User: What is the target?

Reply: It is a bacterial YHS domain-containing protein, possibly just one domain of it.

User: Here are the sequences.

Target: MELRFYTENGVAIRGTDPVAYFQQSQPVPGKSEYTYEWMNATWQFASAENRDSFAKNPEKYAPQYGGFCAWAVSRGYTASTQPDAWKIVDGKLYLNYNRQVQKSWEKDIPGNITKANRNWPGVLNKG

Starting minibinder: SREEARRMFKEYKKQGLTLGQALVKFDYFVEQLAEKHPELKEPIAENREVLEEAKEELRELLNQ

In silico complex, binder last:
Amino acid sequence: MELRFYTENGVAIRGTDPVAYFQQSQPVPGKSEYTYEWMNATWQFASAENRDSFAKNPEKYAPQYGGFCAWAVSRGYTASTQPDAWKIVDGKLYLNYNRQVQKSWEKDIPGNITKANRNWPGVLNKG
Amino acid sequence: SREEARRMFKEYKKQGLTLGQALVKFDYFVEQLAEKHPELKEPIAENREVLEEAKEELRELLNQ
């Protein structure tokens, strides 16, 4: 079964550079001139270097749960995410609906990850 | 209560929220309520099935 990613008009995670979360610890808008097609989505990057890093190992940088809200997935459904609602835990990128939901998610990170792992990718079939 | 949830969901529909947006806003509201009013934590936990039924009604409402 092929995984799906959160996209808007085919562009993953609102066009935010997934590598920059790991390299710069902040959301950085990607540019339309630096793209990579992966898993039926267009990924945008702030630089050619970040695009090339992603292309070499996409799973290293791609957000967990397809870039859908980690808190929502833990609760059995999908929701959109905002670039500023993010956290890296054990080398994995998690996104959330907004910063308020991010704070709720952070109250029990291990529990929310356990629940979301149980629900993912099955929540995509509810759809 | 279930009727309060229905009022919230109708307001979400008026705002044009997607199903996912409405669900996450509802669940966040319930969590904040339990935190601000600790006496409600146990009643909220005891009514989990009712809350899940209300979310299913939201799915039906947004499909209208």

Where is the site?

Reply: It spans target helix residues W71, R75, Q100, V101, S104 and K107, and loop residues including Y77, A79, S80 and Y97. The binder meets it mainly with helix 2. All structures here, and all gains and losses, are computational estimates rather than measurements.

User: Round one mutates the binder with L19V, K36N and L40Y. What happens?

Reply: Predicted binding is improved, making this the running best. None of these positions, in helices 2 and 3, steadily touches the target before or after, so contacts don't explain the gain.

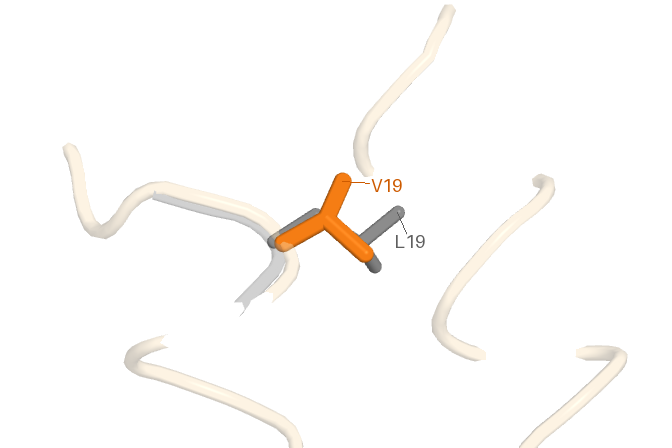
L19V has no target residue close enough to draw; close-ups show old side chains gray, new ones orange and target residues blue. The close-ups each come from a single predicted structure, whose polar contacts are dashed; some don't hold up in repeat predictions, and the text doesn't count them.

User: What about K10Y, V24S and E46D?

Reply: They rank far worse, with no reliable placement of the binder. Only V24 had steady contacts, nestling among target W71, Y77, A79, Y97 and V101. Small, polar serine probably fills that hydrophobic patch poorly.

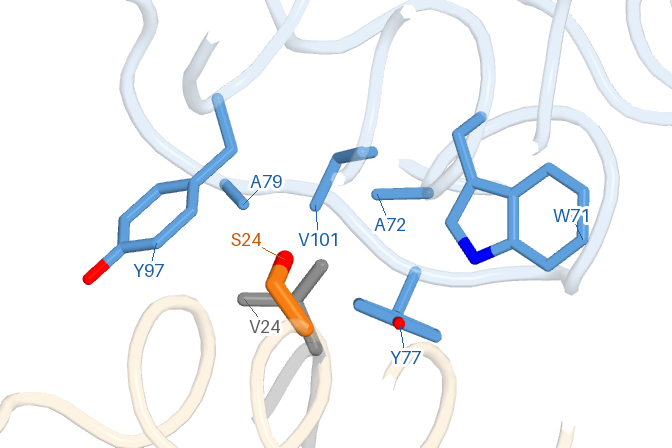
V24S is shown with target W71, Y77, A79, Y97 and V101.

User: And G20L, V24F and Y28F?

Reply: They come out far behind in the prediction, and the binding arrangement is uncertain. Binder G20 grazes the target's Y77–A79 loop, and Y28 rests against W71 and Q100. Added bulk at 20 or 24 may crowd the interface.

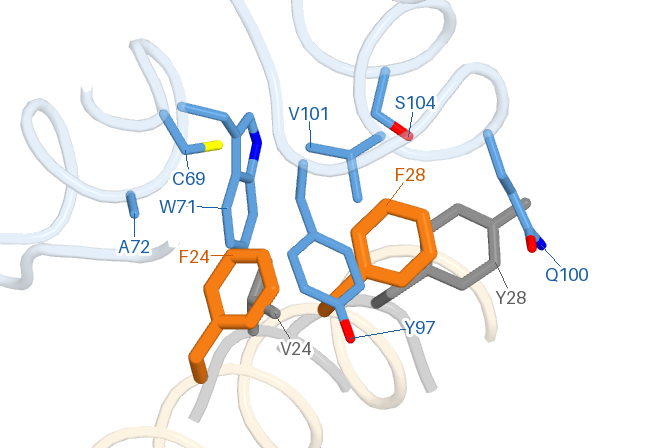
V24F and Y28F are shown with target W71, Y97, Q100 and V101.

User: How do L23Y, K25P and Y28L fare?

Reply: Predicted binding is reduced. Position 23 loses its backbone hydrogen bond to target Y77, and L28 keeps Q100 but not W71. The binder shifts: its L17 reaches F68, A79 and S80, while Q21 leaves Y97 and V24 leaves W71 and V101. Proline may distort helix 2.

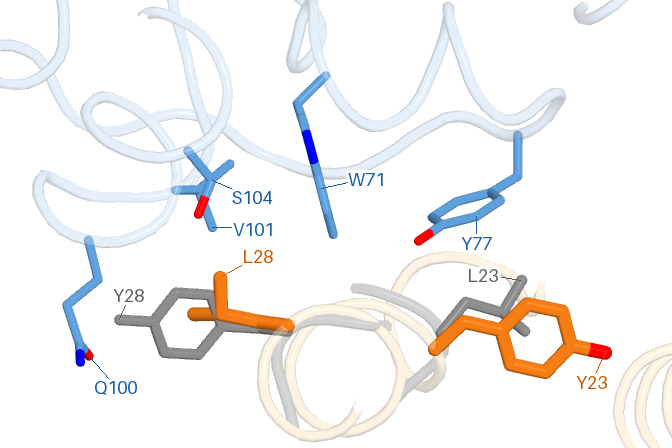
Y28L and L23Y are shown with target W71, Y77 and Q100.

User: What do D27S, Y28F and E31A do?

Reply: They are expected to hurt greatly, and no dependable complex emerges. Binder D27 had a salt bridge to target R75 and a hydrogen bond to Y77, while E31 bonded to S104. Removing both acids plausibly strips away polar anchors.

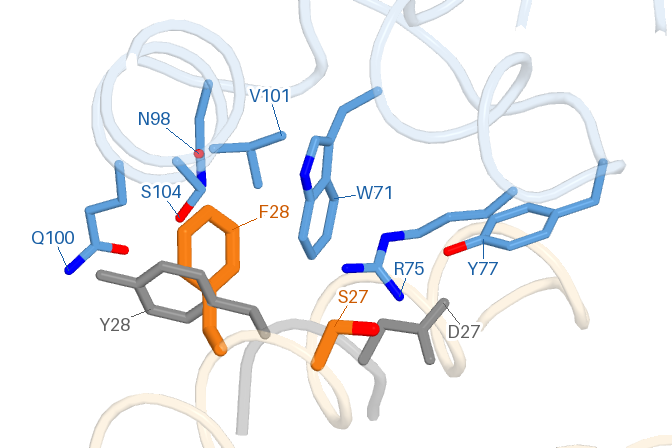
Y28F and D27S, laid onto the earlier pose, are shown with target W71, R75, Y77 and Q100.

User: And G20F, L23M and D27I?

Reply: This variant ranks far worse, without a trustworthy pose. Isoleucine cannot reproduce D27's polar bonds, though bulk at 20 or replacing L23 against target Y77 could also matter.

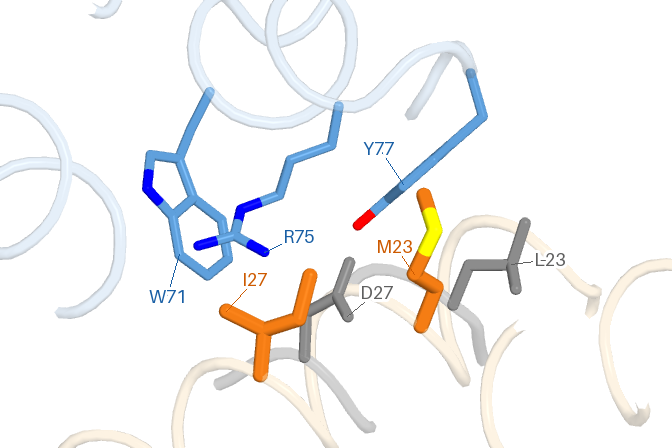
D27I and L23M, laid onto the earlier pose, are shown with target W71, R75 and Y77.

User: What about E4I, K25E and E31D?

Reply: Predicted binding is greatly improved, and this becomes the running best. Binder K25 only brushed target Y97, whereas E25 lies against it and forms a hydrogen bond. The shorter D31 keeps the S104 bond and adds contact with W71, and binder Y28 gains V101. Position 4, in helix 1, has no steady contact. Both acids plausibly fit better, but neither is tested alone.

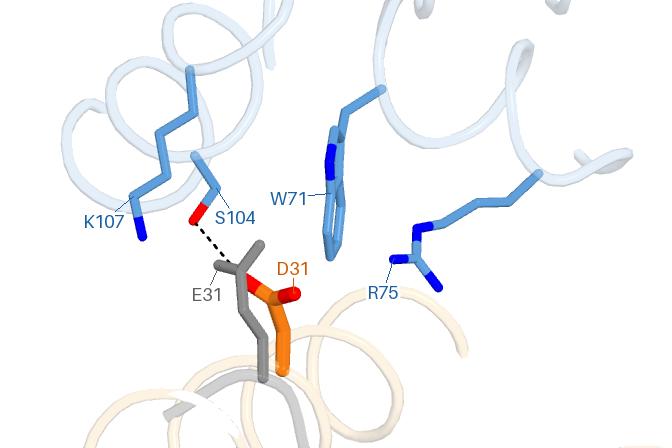
E31D is shown with target W71, R75, S104 and K107.

User: How does G20F with Q21S and D31E do?

Reply: It ranks far worse. Binder F20 gains a backbone hydrogen bond with target S80, and position 21 still touches Y97. However, E31 loses W71, and V24 loses its backbone bond to Y77, perhaps because phenylalanine displaces the helix.

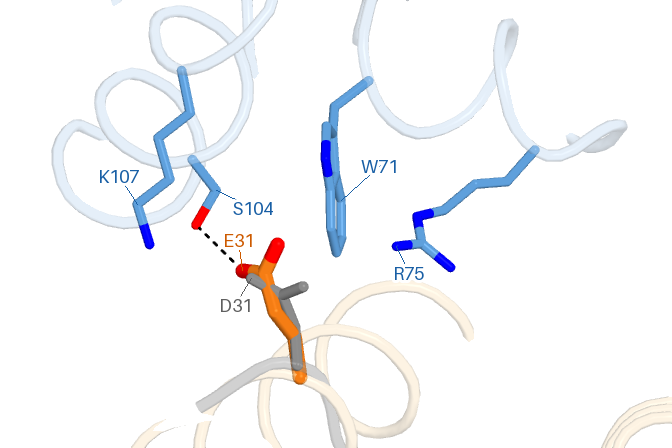
D31E is shown with target W71, R75, S104 and K107.

User: And L23K, D27E and Y28F?

Reply: Predicted binding is sharply reduced. Binder F28 adds contact with target S104, but D31 loses its hydrogen bond there. K23 drops the backbone bond to Y77, and E27 loses both the R75 salt bridge and the Y77 hydrogen bond. Keeping the charge does not guarantee the geometry.

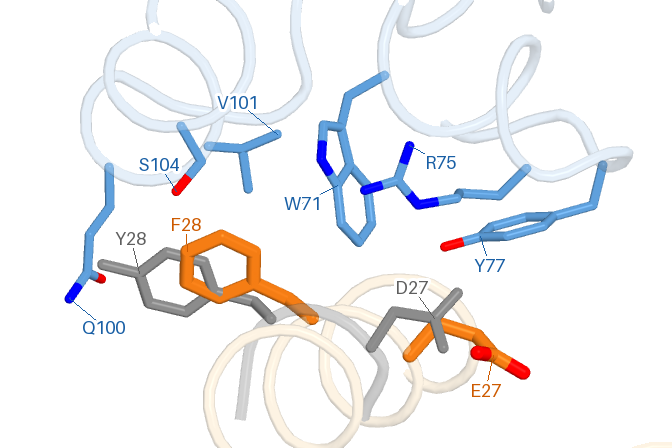
Y28F and D27E are shown with target W71, R75, Y77 and S104.

User: What happens with L23F, D27S and R59M?

Reply: They come out far behind in the prediction, with the binder's position unresolved. Serine again removes the charge facing target R75, a likely cost. L23 and, more faintly, helix 3's R59 touched Y77, so their replacements may contribute.

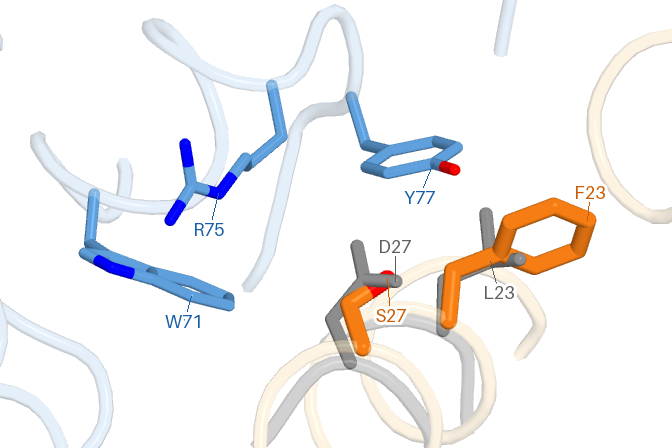
D27S and L23F are shown with target W71, R75 and Y77.

User: What about G20L, D31K and K55R?

Reply: They are expected to hurt badly, and no clear binding mode appears. Lysine replaces the acid bonded to target S104 with a positive charge near K107, while leucine may crowd the loop. Binder K55 only skimmed Y77.

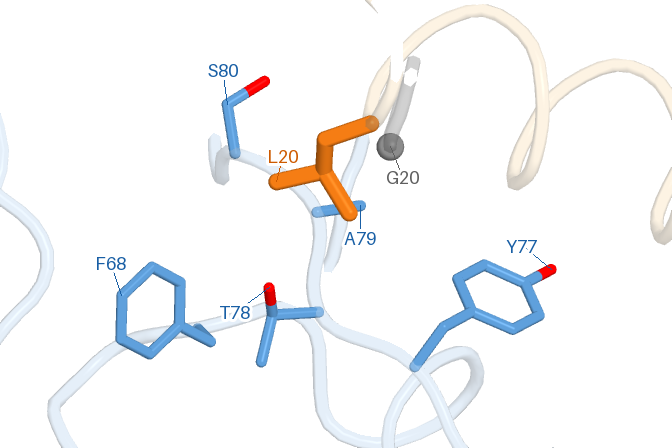
G20L, laid onto the earlier pose, is shown with target Y77, T78, A79 and S80.

User: And G20W, Q21Y and L23Y?

Reply: These rank far worse, with no reliable fit. Three large rings may be too much where smaller residues met target Y77–A79 and Y97.

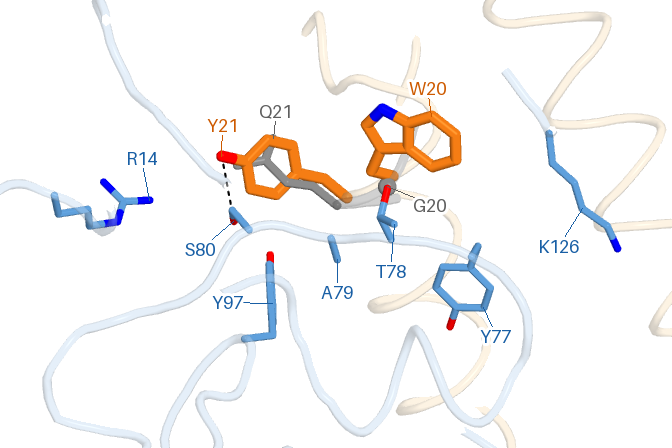
Q21Y and G20W are shown with target Y77, T78, A79, S80 and Y97.

User: How about R48Q, E49D and E60R?

Reply: They come out ahead in the prediction, giving a new running best. All sit in helix 3. Binder R48 lay near target R75, so neutral glutamine plausibly relieves repulsion, though it isn't tested alone. Positions 49 and 60 make no steady contacts, and binder Y28 loses W71.

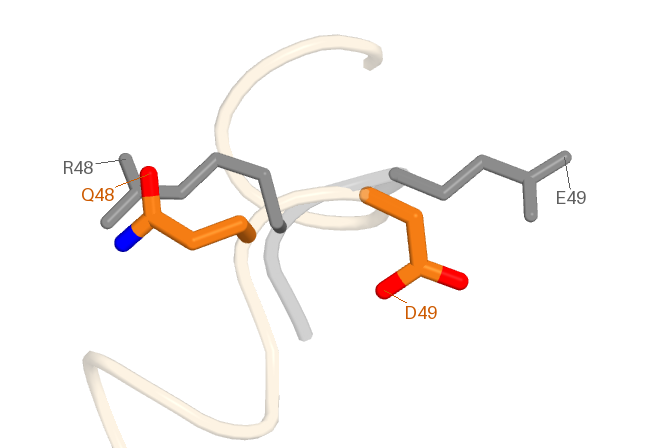
R48Q and E49D have no target residue close enough to draw.

User: What do D27E, Y28R and D31Y do?

Reply: Predicted binding is greatly reduced. Here binder E27 keeps aspartate's contacts, and R28 adds a hydrogen bond to target Q100. But Y31 gives up W71, S104 and the K107 salt bridge that D31 makes in the running best, a likely cost. V24 also loses its backbone bond to Y77.

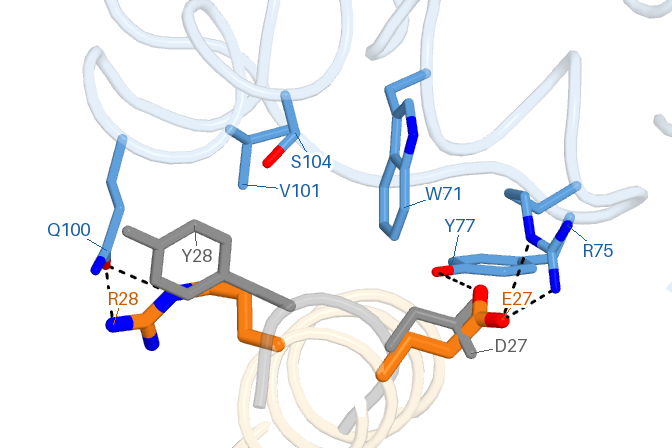
D27E and Y28R are shown with target W71, R75, Y77 and Q100.

User: And R6E, Q21E and L23I?

Reply: The variant ranks worse. Binder E21 keeps target Y97 and adds a hydrogen bond to S80, while position 6 makes no steady contact. I23 still touches Y77, but both 23 and 24 lose their backbone bonds to it, which may outweigh the gain.

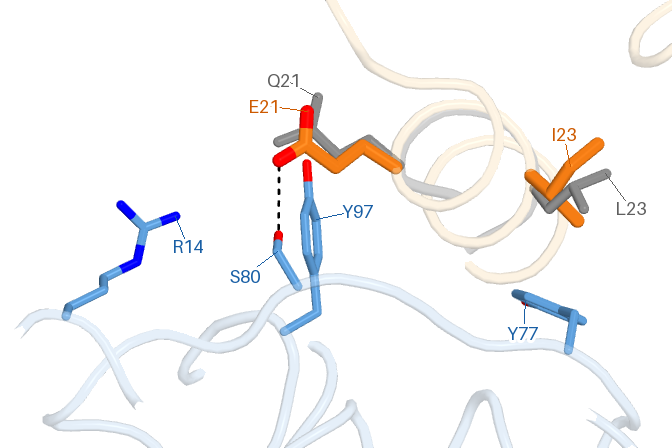
Q21E and L23I are shown with target Y77, S80 and Y97.

User: What about G20S, Q21E and L23I?

Reply: They are expected to hurt greatly, and the pose is uncertain. With Q21E and L23I shared by the previous round, the steeper fall suggests that even serine fits poorly at binder position 20, although R6E is also absent.

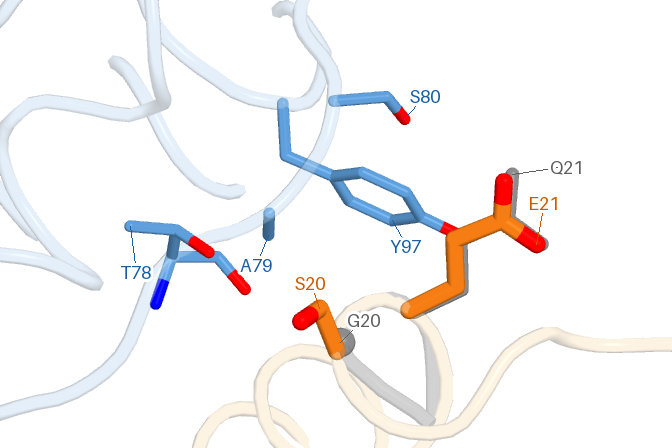
Q21E and G20S, laid onto the earlier pose, are shown with target T78, A79, S80 and Y97.

User: Which design is best overall?

Reply: The one carrying the mutations of rounds one, seven and thirteen. It ranks far better than the start, with a confidently predicted interface.

Its sequence is: SREIARRMFKEYKKQGLTVGQALVEFDYFVDQLAENHPEYKEPIAENQDVLEEAKEELRRLLNQ

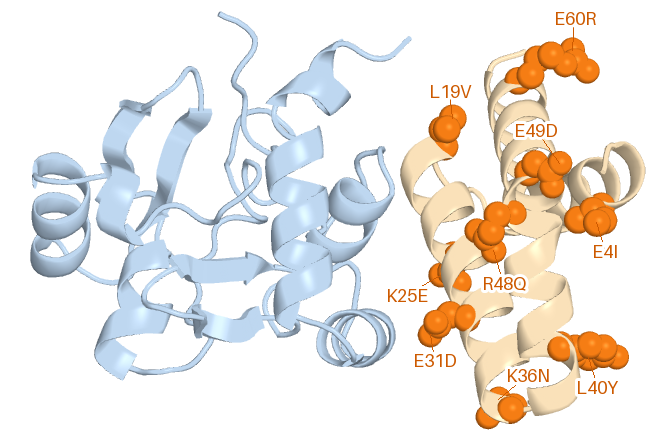
The final complex shows the target pale blue, the binder pale orange and side chains changed from the start as orange spheres.

User: What does this target want from a binder?

Reply: The predictions favor a helix with a compact hydrophobic residue, V24, among target W71, Y77, A79, Y97 and V101. Binder L23 and V24 form backbone hydrogen bonds to Y77, Q21 meets Y97, and Y28 covers Q100 and V101. Acids supply the polar links: E25 to Y97, D27 to R75 and Y77, D31 to S104 and K107, and E35 to K107.

They also favor keeping glycine at binder position 20 and short acids at 27 and 31, while avoiding bulk beside the target's Y77–S80 loop, proline within helix 2, and added positive charge near R75 or K107. Since mutations always come in groups, each single-position preference is an inference.